User: The target is a bacterial acylphosphatase, a small enzyme that hydrolyzes acyl phosphates. The site spans several strands, a neighboring loop and part of a helix, and the binder is a nanobody.

Target sequence: MKKCVHLHIQGLVQGVGFRYFVNKSARQHYLGGWVKNLPDGRVEVMAEGEELELQEFVSAMRKGSRFSTVQNVEVEWLPATNKFNHFQIID

Starting nanobody: QVQLQESGGGLVQPGGSLRLSCAASGSISSLSYMGWYRQAPGKQRELVAAISSSGRIIYADSVKGRFTISRDNAKNTVYLQMNSLKPEDTAVYYCTAVTFDGIEDYWGQGTQVTVSS

Predicted structure:
């Protein structure tokens, strides 16, 4: 079943290639949506796809990349909107 | 465990209004969102509207401007106000809820809405 997750990621997650890691992981899980840096140092993600793929994606976000330190991931589940055709990094 | 109880369905003429209610009980603090899906005969179940614990609201395009979802946190109840009803809105309407971990989906038994001239 398709769902959506809205994430706020805290830690050493800006300036370390984290958004590229997020984008790569999202594409590997066939997700649509976006990732962006927030002015307060967090990373915000909206991702939509199959529920099991989203669960694996969220687990990957909690682990982070080897150049980042993820301290917390706030997760909000939402129903799918079917409005995303691809995953992109936005500013 | 979460239990969902719908009410408010019925028969209405085109252009009429109905208000659906869904009362949640049990382990409700674990819920990420509540909402409404509908299923017409021979069709797949489709999203109608949802409201998250953070207050984010989502509508299907086919109901925007006609339906309004709201939540009464004191009663743990979600409402769907359906205005300007059309024959194509005829369906069984299901209340749904999803937990914060996304693993458990809860569904009510459904309430019939029939829009007929």
């Amino acid at each position: 079943m398709k769902k959506c997750v809205h994430l706020h990621i805290q830690g050493l997650v800006q300036g370390v290639g984290f958004r590229y890691f997020v984008n790569k992981s999202a594409r590997q899980h066939y997700l649509g949506g976006w990732v962006k840096n927030l002015p307060d140092g967090r990373v915000e993600v909206m991702a939509e796809g199959e529920e099991l793929e989203l669960q694996e994606f969220v687990s990957a976000m909690r682990k982070g990349s080897r150049f980042s330190t993820v301290q917390n991931v706030e997760v909000e589940w939402l129903p799918a909107t079917n409005k995303f055709n691809h995953f992109q990094i936005i500013d | 465990q979460v239990q969902l109880q719908e009410s408010g369905g019925g028969l209405v003429q085109p252009g009429g209004s109905l208000r659906l209610s869904c009362a949640a009980s049990g382990s409700i603090s674990s819920l990420s969102y509540m909402g409404w899906y509908r299923q017409a005969p021979g069709k797949q179940r489709e999203l109608v509207a949802a409201i998250s614990s953070s207050g984010r609201i989502i509508y299907a395009d086919s109901v925007k401007g006609r339906f309004t979802i709201s939540r009464d946190n004191a009663k743990n109840t979600v409402y769907l106000q359906m205005n300007s009803l059309k024959p194509e809105d005829t369906a069984v309407y299901y209340c749904t809820a999803v937990t914060f971990d996304g693993i458990e989906d809860y569904w009510g038994q459904g309430t019939q809405v029939t829009v007929s001239s």

Reply: Every structure and binding effect here is computed, and none of these binders has been made or tested. Residues are numbered sequentially along each chain, not by an antibody scheme. Each trial changes the nanobody and is compared with the parent sequence, the best design so far.

User: With Ser53 to Asp and Arg56 to Ser, both in CDR2, is the variant predicted to fare better or worse than the parent?

Reply: Worse, by prediction. The loop becomes more negative, but neither the starting nanobody nor this variant docks reliably, so contacts cannot say why.

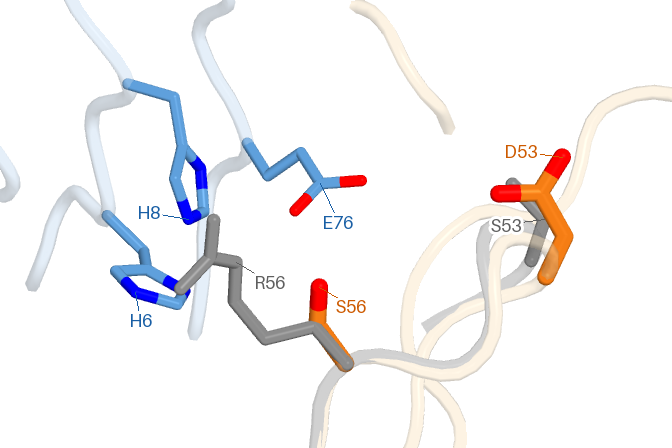
Ser53 to Asp and Arg56 to Ser near target His6, His8 and Glu76, with old side chains gray, new ones orange and target residues blue. Throughout, dashed lines are the polar contacts of just the one model drawn; the description keeps to bonds found in a majority of the models.

User: Does Ser52 to Arg, also in CDR2, help, hurt or do nothing?

Reply: It is predicted to hurt. A long, positive side chain replaces a small hydroxyl, and the binder's placement stays uncertain.

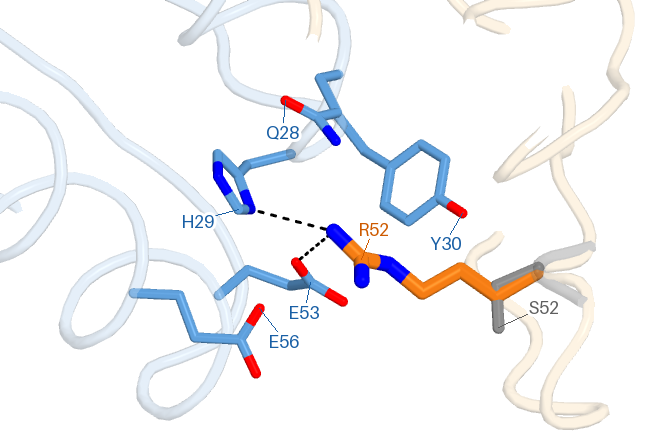
Ser52 to Arg, overlaid near target Gln28, His29, Tyr30, Glu53 and Glu56.

User: What do Val98 to Trp and Asp101 to Leu do in CDR3?

Reply: They impair predicted binding. The added hydrophobic bulk yields no dependable interface.

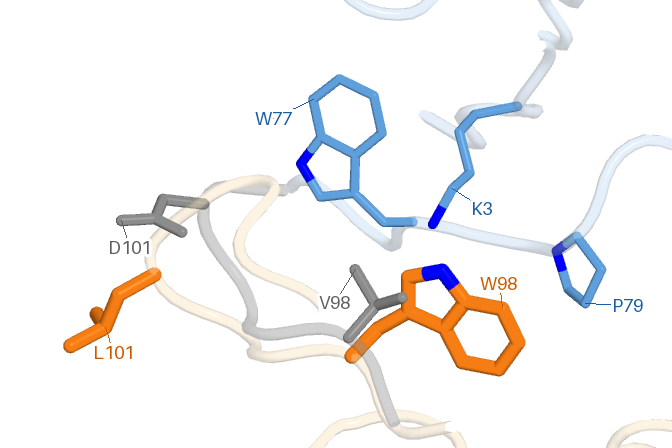
Val98 to Trp and Asp101 to Leu, with target Lys3, Trp77 and Pro79.

User: Is Ser54 to Glu in CDR2 better or worse?

Reply: It is computed to be worse. With no settled position for the binder, the new acid's effect goes unexplained.

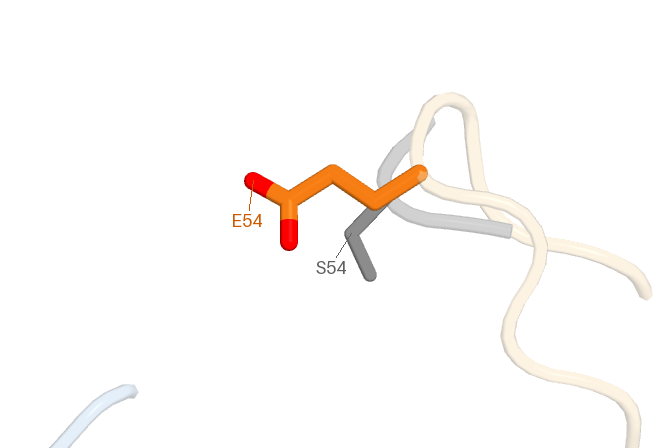
Ser54 to Glu, with no target residue close enough to draw.

User: How would you rate Ser52 to Tyr, Arg56 to Phe, Ile58 to Met and Gly102 to Phe together?

Reply: They hurt in the model. Three new aromatic rings across CDR2 and CDR3 still leave the docking unresolved.

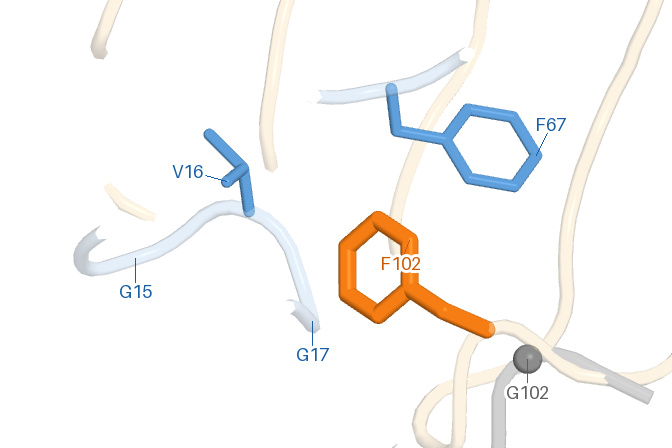
Gly102 to Phe, overlaid near target Gly15, Val16, Gly17 and Phe67.

User: What does Thr99 to Ile do in CDR3?

Reply: It leaves predicted binding about unchanged. The isoleucine finds no consistent partner on the target, and the parent keeps its threonine.

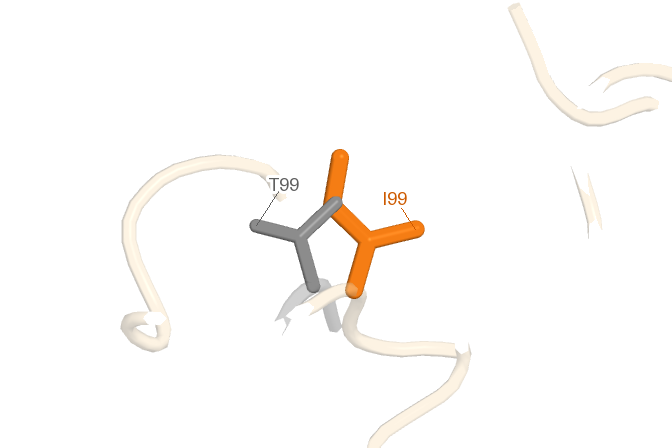
Thr99 to Ile, with no target residue within drawing range.

User: Would Ser54 to Asn, Ile58 to Asn, Thr99 to Asp and Ile103 to Glu be better or worse?

Reply: Worse, the prediction says. Both loops turn more polar, with no trustworthy complex to interpret. The starting sequence is still the parent.

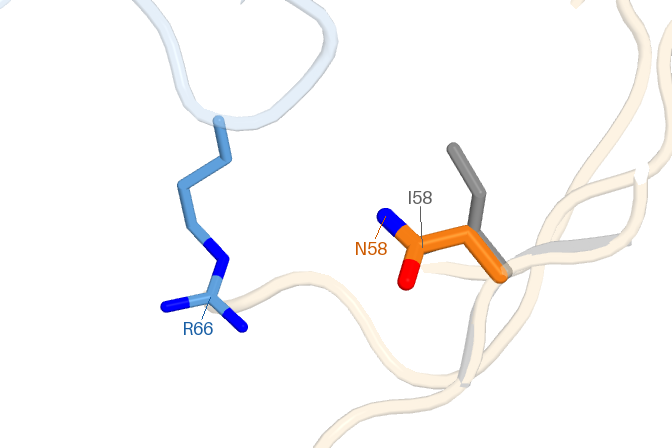
Ile58 to Asn, overlaid near target Arg66.

User: Rate Arg56 to Tyr with Ile103 to Val.

Reply: The pair is predicted to help and becomes the parent sequence. A defined interface appears, with Tyr56 in CDR2 lying against the target's His6, Met46 and Leu78, while Val103 in CDR3 only grazes target Lys3, Glu51 and Gln55. A flat ring plausibly suits that largely nonpolar patch better than a flexible, charged arginine, though neither change is tried alone.

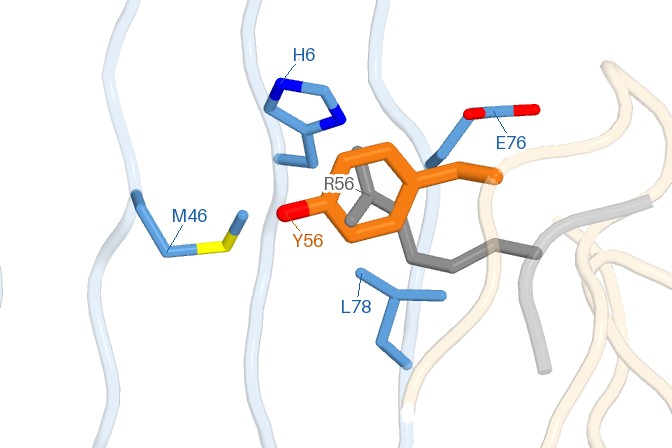
Arg56 to Tyr, with target His6, Met46, Glu76 and Leu78.

User: Explain what Ser53 to Arg does.

Reply: It enhances predicted binding and is carried forward. Ser53 hydrogen-bonds to the target's Glu76, whereas Arg53 just brushes it, so the contacts do not explain the gain. A loose attraction between opposite charges is possible, but no salt bridge appears.

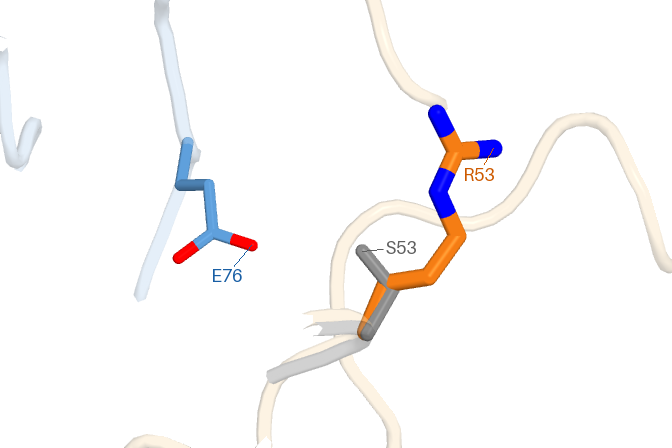
Ser53 to Arg, with target Glu76.

User: Are Ser52 to Thr, Ile58 to Val, Tyr59 to Ser and Phe100 to Val better or worse as a set?

Reply: Better in the model, so all four join the parent. Thr52 keeps serine's hydrogen bond to target Glu76 and, with its extra methyl, also nestles against Glu76 and Leu78. Val58 covers target Leu78, Pro79 and Thr81, as isoleucine does. Val100 forms a backbone hydrogen bond to target Trp77, which phenylalanine only skims.

There are losses too: position 59 gives up a backbone hydrogen bond to target Lys83, and the binder's Ser32 stops resting against Trp77. Smaller side chains may let the loops sit closer, but no single change can take the credit.

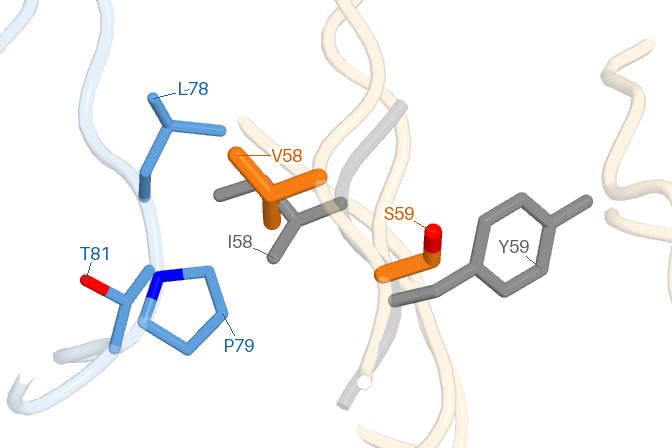
Ile58 to Val and Tyr59 to Ser, with target Leu78, Pro79 and Thr81.

User: Does Asp105 to Glu in CDR3 help or hurt?

Reply: It is expected to hurt, and Asp stays. Asp105 forms a salt bridge with the target's Lys3, while Glu105 makes only glancing contact with Met1 and Lys3. The charge is the same, so the extra methylene probably misplaces the carboxylate.

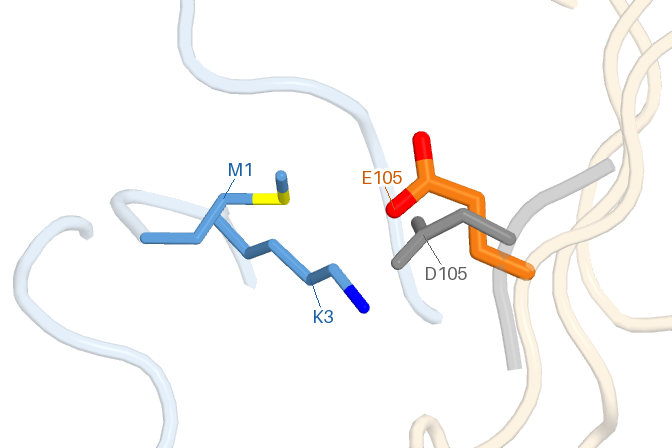
Asp105 to Glu, with target Met1 and Lys3.

User: What do Ser32 to Thr, Tyr33 to Phe, Gly102 to Ile and Asp105 to Gly do?

Reply: They greatly impair predicted binding, and the variant no longer docks reliably. In the parent's CDR1, Ser32 hydrogen-bonds to the backbone of target Trp77, and Tyr33 lies across target Trp77, Leu78 and Pro79. In CDR3, the Gly102 backbone and the Asp105 carboxylate both hold target Lys3. With four contact points altered, the blame cannot be divided.

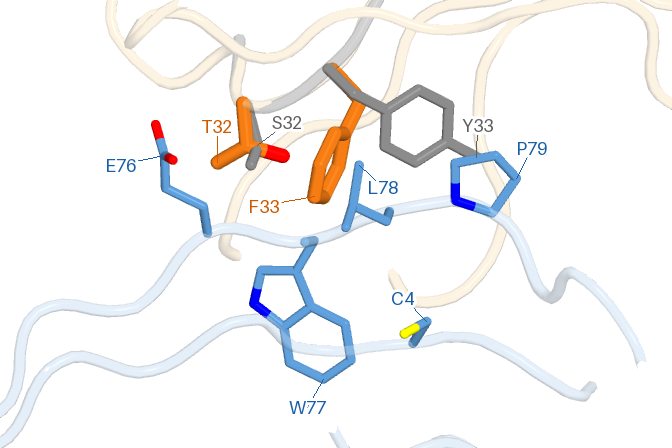
Ser32 to Thr and Tyr33 to Phe, overlaid on the parent's pose with target Cys4, Glu76, Trp77, Leu78 and Pro79.

User: Would Asp101 to Tyr with Gly102 to Tyr be better or worse?

Reply: Far worse, as modelled. The backbone hydrogen bonds from Asp101 to target Gln55 and from Gly102 to target Lys3 both vanish. Tyr101 has no lasting contact, and Tyr102 only skims target Glu51 and Gln55. The binder's Val103 now leans on target Glu51 and Trp77, suggesting that the rings rearrange the loop.

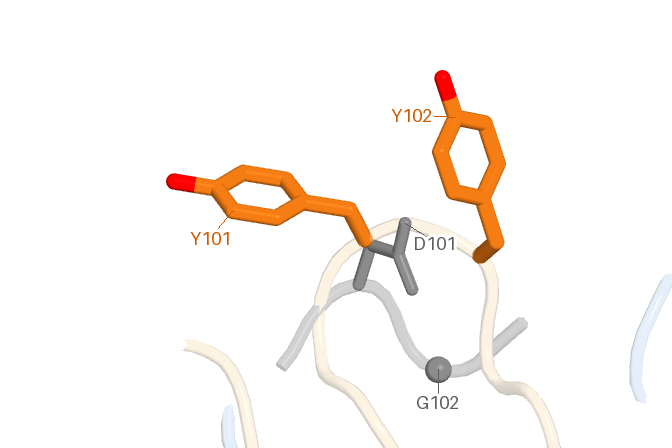
Asp101 to Tyr and Gly102 to Tyr, with no target residue near enough to draw.

User: Rate Tyr33 to Arg.

Reply: It hurts predicted binding badly. The ring's contact with target Trp77, Leu78 and Pro79 goes, along with any well-defined docking. A charged, flexible chain is probably a poor cover for that hydrophobic stretch.

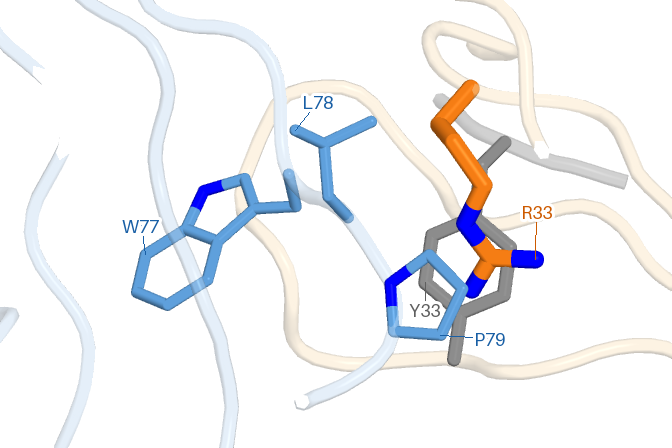
Tyr33 to Arg, with target Trp77, Leu78 and Pro79.

User: Explain the effect of Tyr56 to Lys, Val58 to Arg, Val100 to Glu and Gly102 to Ala.

Reply: They sharply impair predicted binding. Lys56 gains a hydrogen bond to target His6 and a salt bridge with Glu76, and still meets Leu78, but leaves Met46. Arg58 pairs with target Glu48, bonds to the Pro79 backbone and lies along Cys4, Leu78 and Thr81. Ala102 keeps the backbone bond to target Lys3 and touches Trp77.

However, Glu100 loses the backbone bond to target Trp77. The binder's Ser32 and Ser54 lose hydrogen bonds to Trp77 and Glu76, and its Tyr37 comes away from Pro79. The new salt bridges apparently cannot make up for the disturbed fit.

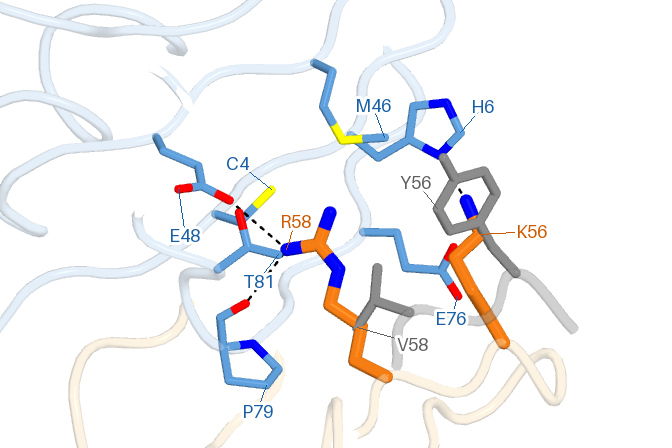
Tyr56 to Lys and Val58 to Arg, with target Cys4, His6, Met46, Glu48, Glu76, Pro79 and Thr81.

User: Is Asp101 to Tyr alone better or worse?

Reply: Much worse, by prediction. Tyr101 merely grazes target Gln55 and Trp77, losing the backbone bond to Gln55. The unchanged Gly102 also loses its bond to target Lys3, which the binder's Val98 now presses against. This change suffices to break both bonds, probably by reshaping the loop.

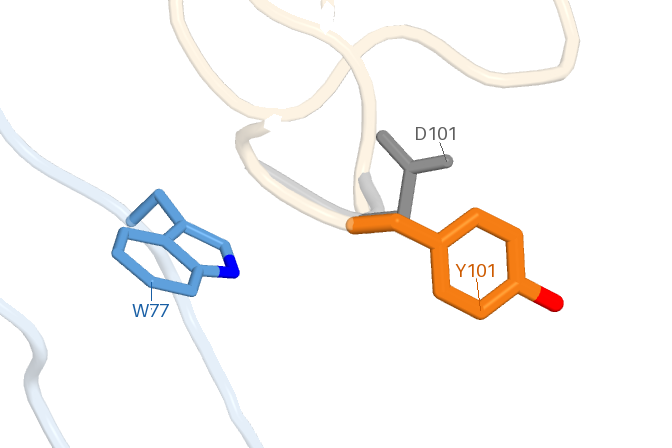
Asp101 to Tyr, with target Trp77.

User: Does Val98 to Gly in CDR3 help or hurt?

Reply: It helps in the prediction and enters the parent sequence. Val98 only lightly meets target Lys3 and Trp77, Gly98 makes no regular contact, and the binder's Val58 slips off target Pro79. Contacts therefore do not explain the gain, though glycine may give CDR3 room to settle.

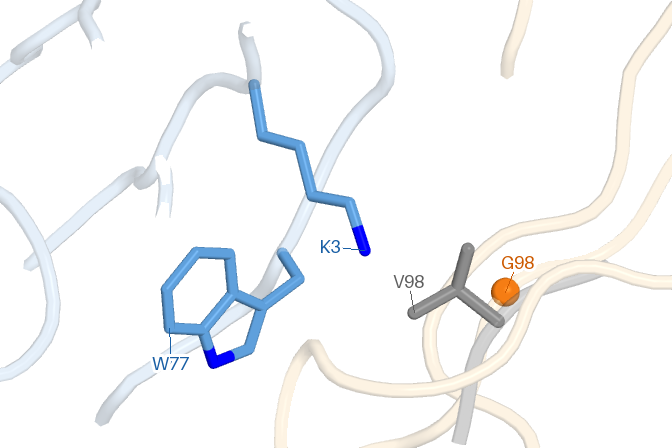
Val98 to Gly, with target Lys3 and Trp77.

User: What do Tyr56 to Arg and Asp105 to Gly do?

Reply: They severely impair predicted binding, leaving the placement uncertain. The pair removes both the ring against target His6, Met46 and Leu78 and the salt bridge to target Lys3. Either loss could be responsible.

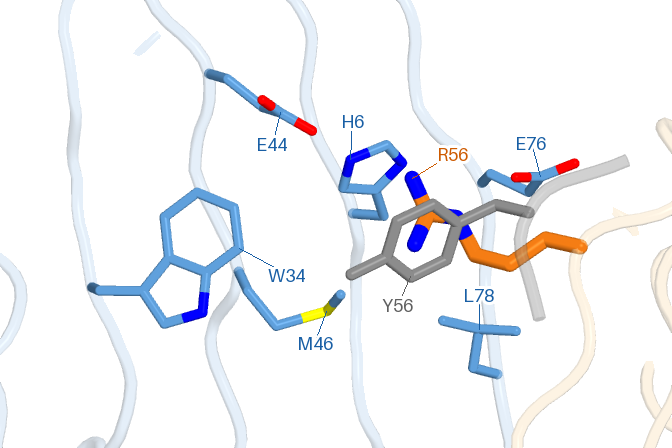
Tyr56 to Arg, with target His6, Trp34, Glu44, Met46, Glu76 and Leu78.

User: Would Tyr33 to Glu be better or worse?

Reply: It is predicted to be far worse. Glu33 still reaches target Trp77 but not Leu78 or Pro79, and the binder's Ser32 and Val100 lose their hydrogen bonds to Trp77. Since both charges fare badly here, the broad, neutral ring is probably what matters.

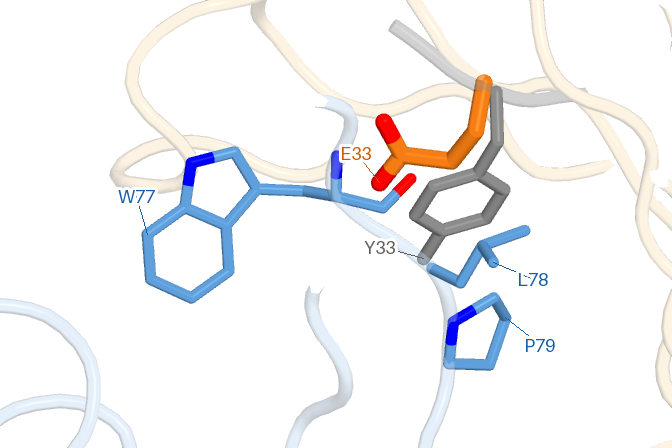
Tyr33 to Glu, with target Trp77, Leu78 and Pro79.

User: Which design is best overall?

Reply: The one carrying Thr52, Arg53, Tyr56, Val58, Ser59, Gly98, Val100 and Val103. It is predicted to bind far better than the start, with a confidently modelled interface.

Final sequence: QVQLQESGGGLVQPGGSLRLSCAASGSISSLSYMGWYRQAPGKQRELVAAITRSGYIVSADSVKGRFTISRDNAKNTVYLQMNSLKPEDTAVYYCTAGTVDGVEDYWGQGTQVTVSS

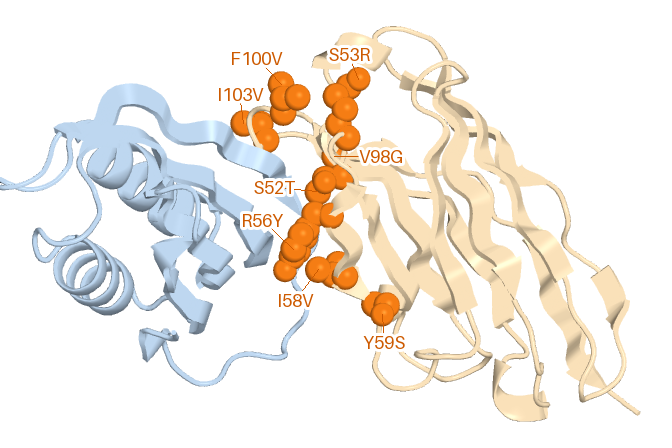
The whole final complex, with the target pale blue, the binder pale orange and side chains that differ from the start as orange spheres.

User: What does this target want from a binder?

Reply: The predictions favor covering the target's Trp77, Leu78 and Pro79 with uncharged side chains. The binder's Tyr33 spans all three, and its Tyr56 covers the adjoining His6 and Met46 as well as Leu78. Binder Tyr37, Leu47, Ala50 and Val58 complete the packing from Leu78 to Thr81.

Around that core, they favor small hydroxyl residues: Ser32 for the target's Trp77 backbone, and Thr52 and Ser54 for its Glu76. Compact CDR3 residues Val100, Asp101 and Gly102 bond through their backbones to target Trp77, Gln55 and Lys3, and glycine is preferred over valine at 98. Two short acids meet target lysines, Asp105 at Lys3 and Asp61 at Lys83, the latter also held by the binder's Ser59 backbone.

They disfavor a charge at binder position 33, tyrosine at 101 and a longer acid at 105. Charges at 56 also fare poorly, though only alongside other changes, and extra salt bridges are not predicted to pay when the packing and hydrogen bonds around them give way.